The starting design was an 88-residue minibinder with three helices, set against an HTH MarR-type domain-containing protein from Lactobacillaceae.

Target sequence: MMTLSTNQELIQSFKDLVILYNQLEQTTLKFGTDTELHPAEIDTIDVIGKYPFSNLTSLANYQGVTRGTASKMIQRLEKKQMVIKQKAQNSDKELQITLTEKGKIARQKHQEYVFEIDKKIKSLYDPLPDEFLAQLLISVKQTKTLLKNIIQQRQ

Starting design: SDDEDAKELYKLMSDFIDSKINSDPDDENLTGYSKSRKDRLRELKKLLENAYEQFKERLKKGDPNAFFSFAGAALIIFHLVIIIRFHN

Predicted complex (target, then binder):
């Protein structure tokens, strides 16, 4: 077996990271439930948990989508047993959206996965010199600011 | 060579970002939700392209750290792809 150069060792490590991430992603798609959730679905579950008993109009506003688009998403989540629609007492007009117990599990597990992934990625950098980590953090913060500005300018 | 190695890393990371753009459904029910995420991933792909162009310029100038700097940028972009996939 030939010895890899330093560049080729880095490239192999990137290949391994991609493979490991894809494997990890597959194990997180269910968020502790029996049902796979798309990124947009788990994001909507998080919003509903943050603002319980909201109607479709409010949820649409929170996520910057039309009411019709939000209605379709809520139908998907209802079929997946993640949410329920409830009538406000003595009102025919406003359905309120809440998480089921399954939806609450998914939301909690999503928050745990985000925290766990952040910790695991950070631990990969712990052996590195503090100056390198500081420069990397500055670069990440600058990139996040750039992305936020681009997104805002395009709204 | 550093040129061939950088091209290999660029392709690997470009393909990875493309796979994440394509994994979000385009169906009618999710299109409005997916657009912002796909746009952010496309911007990361553009950042990768810019980093690769900077690598080529540094290589022409004889910079011995050109590949390492590109690999560092690729790692940051990899991390940001993960953030986009799992964070709001």
């Amino acid at each position: 077996m030939m010895t890899l150069s330093t560049n080729q060792e880095l490239i192999q490590s990137f290949k391994d990271l991609v493979i490991l991430y894809n494997q990890l992603e597959q194990t997180t798609l269910k968020f502790g439930t029996d049902t796979e959730l798309h990124p947009a679905e788990i994001d909507t579950i998080d919003v509903i948990g943050k603002y319980p008993f909201s109607n479709l109009t409010s949820l649409a506003n929170y996520q910057g989508v039309t009411r019709g688009t939000a209605s379709k998403m809520i139908q998907r989540l209802e079929k997946k047993q993640m949410v329920i629609k409830q009538k406000a007492q003595n009102s025919d007009k406003e359905l309120q959206i809440t998480l089921t117990e399954k939806g609450k599990i998914a939301r909690q597990k999503h928050q745990e996965y985000v925290f766990e992934i952040d910790k695991k990625i950070k631990s990969l950098y712990d052996p590195l010199p503090d100056e390198f980590l500081a420069q990397l953090l500055i670069s990440v913060k600058q990139t996040k600011t750039l992305l936020k500005n681009i997104i805002q300018q395009r709204q | 060579s550093d040129d061939e190695d950088a091209k290999e890393l660029y392709k690997l990371m470009s393909d990875f970002i493309d796979s994440k753009i394509n994994s979000d459904p385009d169906d009618e029910n999710l299109t409005g939700y997916s657009k912002s995420r796909k746009d952010r991933l496309r911007e990361l792909k553009k950042l990768l392209e810019n980093a690769y162009e900077q690598f080529k310029e540094r290589l022409k100038k004889g910079d011995p750290n050109a590949f390492f700097s590109f690999a560092g940028a690729a790692l940051i972009i990899f991390h940001l792809v993960i953030i986009i996939r799992f964070h709001n």

The binder's first and third helices lay along a target helix bearing Ile11, Phe14, Val18 and Tyr21. A long binder loop reached across to the target's His38, Val65 and Met73, while the second helix added salt bridges and some packing. All structures and effects on binding described here were computed, not measured.

## Variant 1: Met13, Pro25 and Gly32

The binder was modified with Met13 to Phe, Pro25 to Asp and Gly32 to Tyr, and its predicted affinity held steady. Phe13 lay against the target's Phe14, as methionine had. The pose shifted, and Asp25 lost proline's contact with target His38, while Tyr32 reached target His38 and Pro39 and formed a backbone hydrogen bond with Ala40. Gains and losses may have cancelled, and the starting design remained the running best.

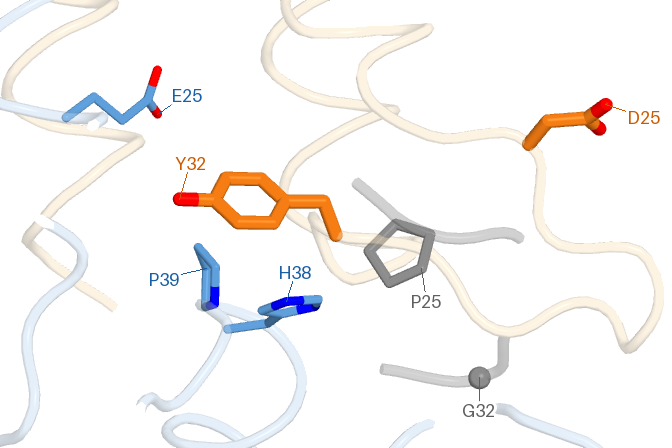
Gly32 to Tyr and Pro25 to Asp, with the old binder laid onto the new pose, old side chains gray, new ones orange, and target Glu25, His38 and Pro39 blue. Throughout, dashed lines are the polar contacts of just the one model drawn; the text counts only contacts that most of the models share.

## Variant 2: Ser19 and Glu43

For Ser19 to Lys with Glu43 to Ala, the computed call was no difference. Neither residue at position 19 held a lasting target contact. Ala43 gave up a salt bridge to target Arg154 and most of the packing on Ile150, which suggests that these contacts contributed little. Neither substitution was kept.

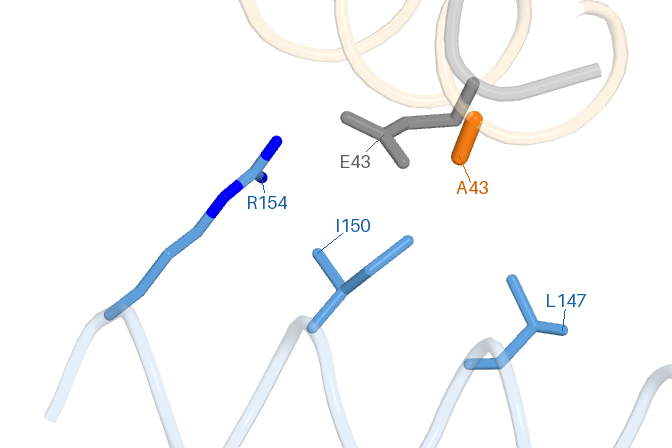
Glu43 to Ala, beside target Leu147, Ile150 and Arg154.

## Variant 3: Glu28 and Leu30

With Glu28 to Asp and Leu30 to Gly, the binder was predicted to bind about as tightly. Glu28 had only grazed target Lys72, but Leu30 had rested against target His38 and Arg76, and neither replacement made a steady contact. A new salt bridge from binder Asp26 to target Arg76 may have compensated. The running best was unchanged.

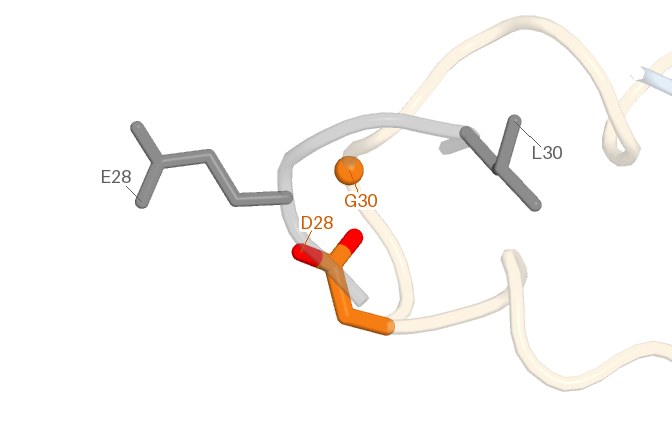
Leu30 to Gly and Glu28 to Asp, with the old binder laid onto the new pose.

## Variant 4: Leu9, Glu28 and Glu43

Calculations indicated that Leu9 to Tyr, Glu28 to Arg and Glu43 to Arg strongly disfavored complex formation. The variant could not be placed reliably, so there were no new contacts to read. A bulky tyrosine may have fitted poorly where Leu9 met target Phe14, and the arginines put positive charge where glutamates had faced target Lys72 and Arg154. All three were dropped.

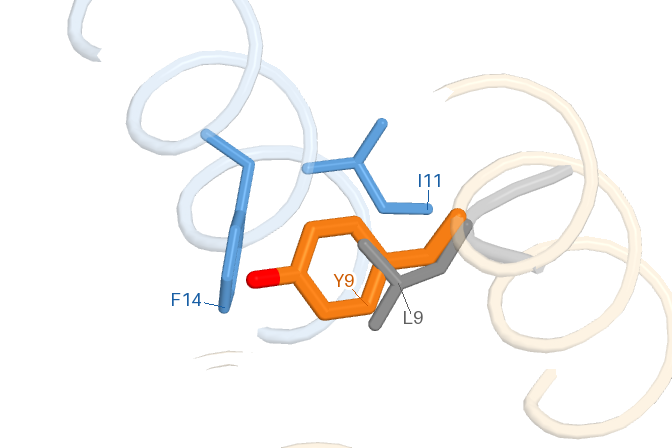
Leu9 to Tyr near target Ile11 and Phe14, with the variant laid onto the earlier pose.

## Variant 5: Pro25, Ile76 and Arg85

The modelled interface with Pro25 to Leu, Ile76 to Tyr and Arg85 to His was likely on a par with the running best. Leu25 left target His38, and Tyr76 exchanged packing on target Leu136 and Val140 for a glancing touch on Tyr125. His85 replaced a salt bridge to target Glu25 with hydrogen bonds to Glu25 and Tyr21, perhaps an adequate polar stand-in. None was carried forward.

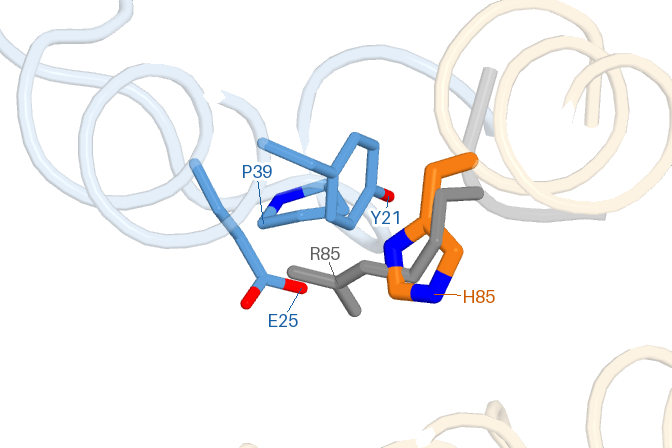
Arg85 to His, with target Tyr21, Glu25 and Pro39.

## Variant 6: Pro25 and Gly32

Pro25 to Asp and Gly32 to Tyr were introduced, and predicted affinity rose. Asp25 only brushed the target, but Tyr32 covered target Ala40, Val65, Thr69 and Met73, a largely nonpolar patch that glycine had no side chain to fill. Binder Tyr33 moved off that patch and hydrogen-bonded to target Tyr21 and Glu25.

The pair became the running best. Variant 1 differed only by also carrying Phe13, which apparently offset the benefit in that setting.

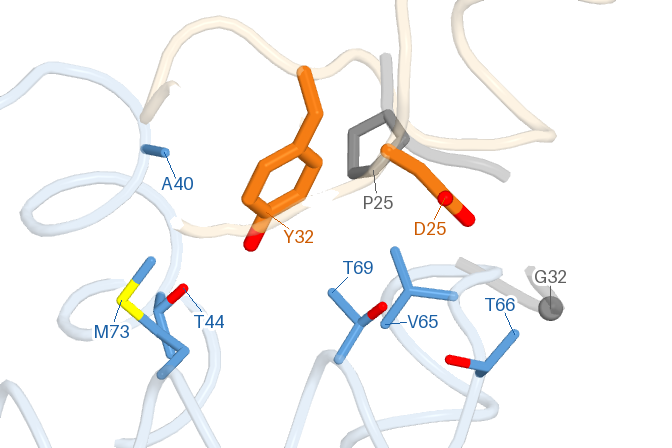
Gly32 to Tyr and Pro25 to Asp near target Ala40, Val65, Thr69 and Met73, with the old binder laid onto the new pose.

## Variant 7: Phe67 and Arg85

For Phe67 to Tyr with Arg85 to Leu, the computed call was far worse, with no dependable pose. Phe67 had sat against target Asn7 and Ile11, where an added hydroxyl may have been awkward. Arg85 had by now formed a salt bridge to target Asp43 and a hydrogen bond to the Pro39 backbone. Unlike the histidine tried earlier, leucine offered no polar group. Either substitution could have been responsible, and both were discarded.

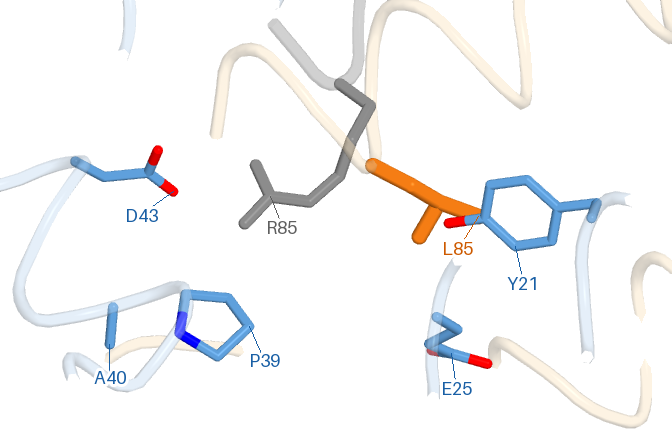
Arg85 to Leu, among target Tyr21, Glu25, Pro39 and Asp43.

## Variant 8: Asp27 and Ile82

With Asp27 to Glu and Ile82 to Tyr, the binder was expected to bind less tightly. Glu27 gained a salt bridge to target Lys72. However, Ile82 had nestled against target Tyr21 and Ile121, whereas Tyr82 met Leu24 instead, and binder His79 lost its hydrogen bond to target Tyr125. The ring was plausibly too large for this spot. The pair was not kept.

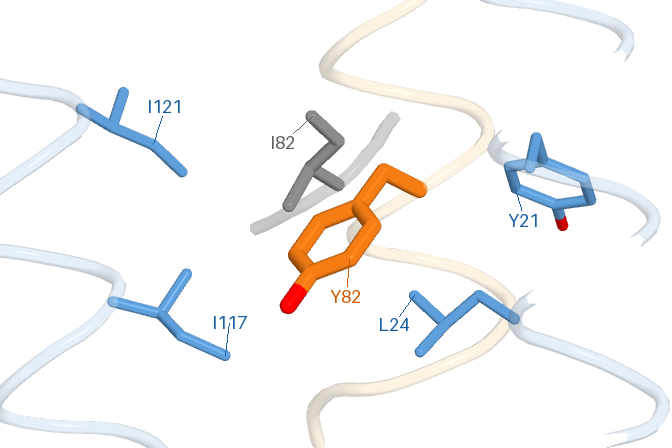
Ile82 to Tyr, with target Tyr21, Leu24, Ile117 and Ile121.

## Variant 9: Gln54 and Phe78

Calculations indicated that Gln54 to Leu with Phe78 to Leu disfavored the complex. Leu54 lost touch with target Gln142. Leu78 kept target Leu17 but traded Tyr21 for Phe14, and binder Tyr33 lost its hydrogen bonds to target Tyr21 and Glu25. The aromatic ring at 78 may have helped organize this region, though it was not changed alone. The running best stood.

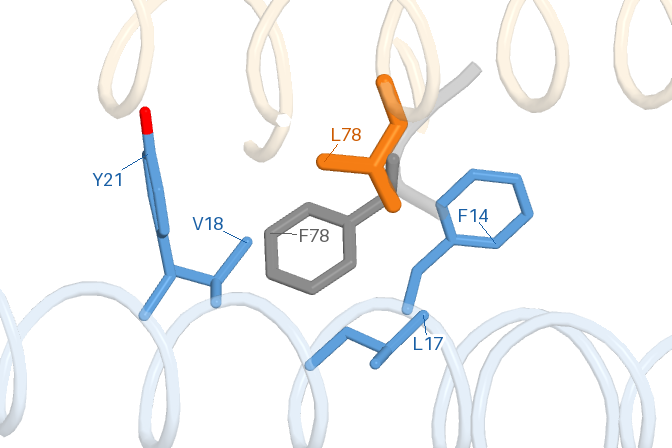
Phe78 to Leu, with target Phe14, Leu17, Val18 and Tyr21.

## Variant 10: Phe16, Ser69 and Ile76

The modelled interface with Phe16 to Arg, Ser69 to Leu and Ile76 to Trp was likely far worse than the running best. Arg16 kept phenylalanine's contacts with target Val18 and Tyr21 and added polar links to Asn22 and Glu25, while binder Lys20 lost its hold on target Tyr21 and Asn22. Leu69 found no steady partner, and Trp76 added target Tyr125 to its contact with Leu136. Placing a charge on nonpolar surface may have been costly, but the contacts did not explain so large a drop. All were dropped.

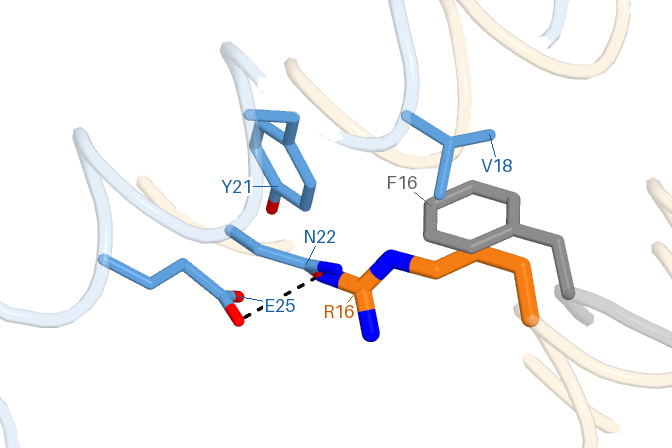
Phe16 to Arg, with target Val18, Tyr21, Asn22 and Glu25.

## Variant 11: Tyr33, Arg37 and Phe67

The binder received Tyr33 to Glu, Arg37 to Gln and Phe67 to Trp, and its predicted affinity fell. Glu33 lost tyrosine's hydrogen bonds and set a negative charge beside target Glu25, a plausible source of repulsion. Gln37 gave up the salt bridge to target Asp43. Trp67 kept target Asn7 and Ile11, adding Leu10 and a hydrogen bond to Asn7. The set was not retained.

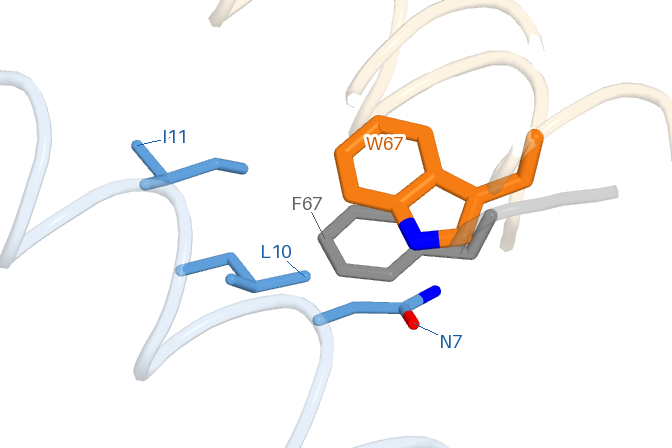
Phe67 to Trp, with target Asn7, Leu10 and Ile11.

## Variant 12: Asp25, Arg37 and Ser69

For Asp25 to Pro, Arg37 to Gln and Ser69 to Tyr, the computed call was better. Serine had scarcely reached target Gln135, whereas Tyr69 lay against both Gln135 and Phe132, aromatic packing that offered the likeliest explanation. The restored Pro25 only skimmed the target, and Gln37 again lacked the salt bridge to target Asp43, which therefore seemed dispensable. Binder Asn29 also gained a hydrogen bond to target Gln26. All three substitutions entered the new running best.

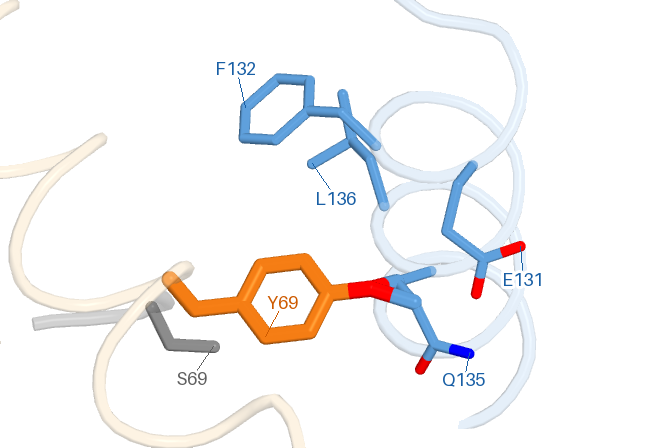
Ser69 to Tyr, with target Glu131, Phe132, Gln135 and Leu136.

## Variant 13: Lys7 and Val81

With Lys7 to Glu and Val81 to Ile, the binder was predicted to bind just as tightly. Binder position 7 made no lasting contact with either charge, and Ile81 leaned on target Tyr21 as valine had. New contacts from binder Asn88 to target Asp46 and Val47 brought no evident benefit, and the pair was left behind.

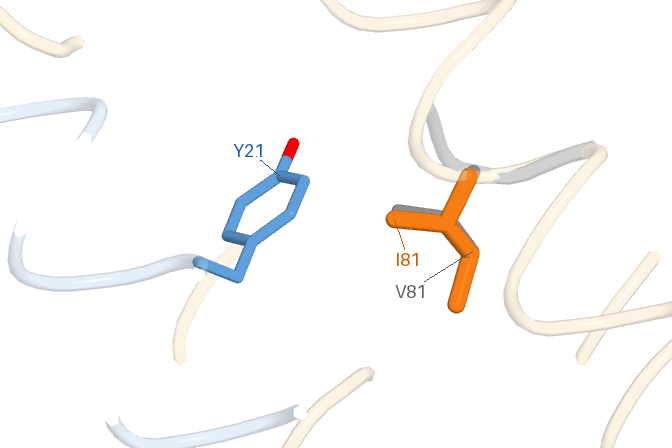
Val81 to Ile, beside target Tyr21.

## Variant 14: Glu4, Pro25 and Val81

Calculations indicated that Glu4 to Asp, Pro25 to Asp and Val81 to Ile disfavored complex formation. Contacts at all three positions were essentially unchanged and did not explain the result, although binder Leu30 slipped off target Met73. Proline may have steadied the loop in this setting, or aspartate at 4 may have weakened the first helix. None was kept.

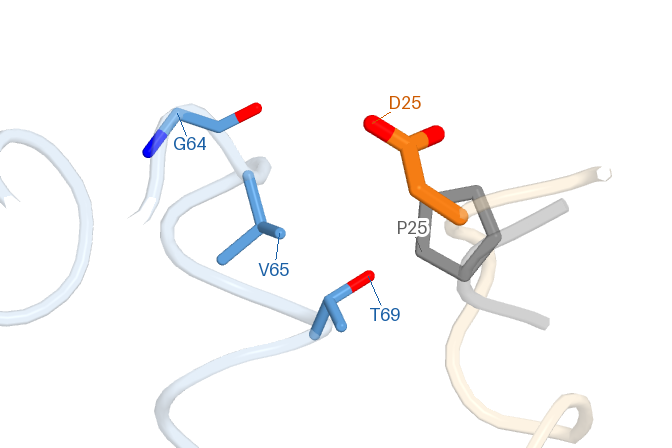
Pro25 to Asp, near target Gly64, Val65 and Thr69.

## Variant 15: Met13 and Gly72

The modelled interface with Met13 to Phe and Gly72 to Leu was likely equal to the running best. Phe13 again took over methionine's contact with target Phe14, and Leu72, like glycine, found no steady partner. The extra bulk apparently added little, so neither was adopted.

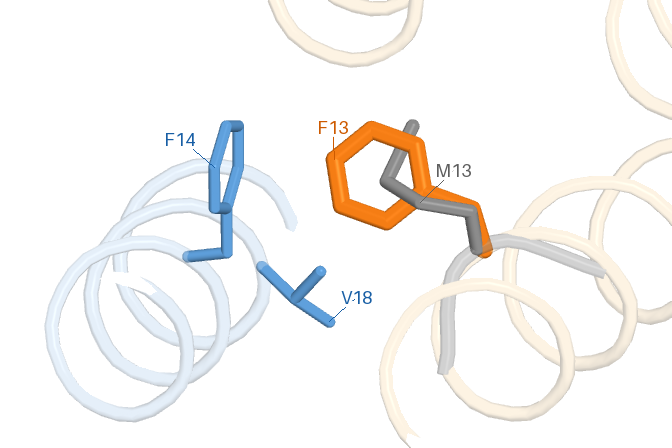
Met13 to Phe, with target Phe14 and Val18.

## What the predictions favor

The best design overall was variant 12, predicted to bind far better than the start. It differed by Gly32 to Tyr, Arg37 to Gln and Ser69 to Tyr.

Final design: SDDEDAKELYKLMSDFIDSKINSDPDDENLTYYSKSQKDRLRELKKLLENAYEQFKERLKKGDPNAFFYFAGAALIIFHLVIIIRFHN

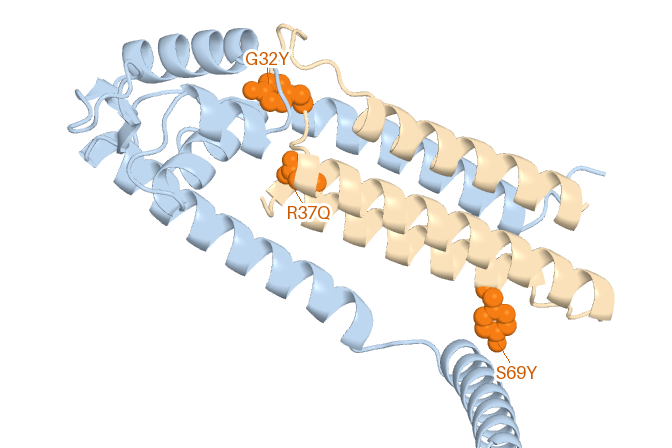
The final complex, with the target pale blue, the binder pale orange and side chains that differ from the start as orange spheres.

The predictions favored a nonpolar core, with binder Leu9, Leu12, Met13, Phe16, Phe67, Phe78 and Ile82 covering the target's Ile11, Phe14, Leu17, Val18 and Tyr21. They also favored tyrosines at two previously underused sites: binder position 32 against target Ala40, Val65 and Met73, and position 69 against target Phe132 and Gln135. Near target Glu25 and Asp43, the preference was for hydrogen-bonding or positive side chains, such as binder Lys20, Tyr33 and Arg85. The salt bridges from binder positions 37 and 43 seemed optional.

Substitutions were always tested in groups, so the cautions are inferences. The predictions argued against bulkier rings at binder positions 9, 67 and 82, a smaller side chain at 78, a charge at 16, an acid at 33 and a purely nonpolar residue at 85.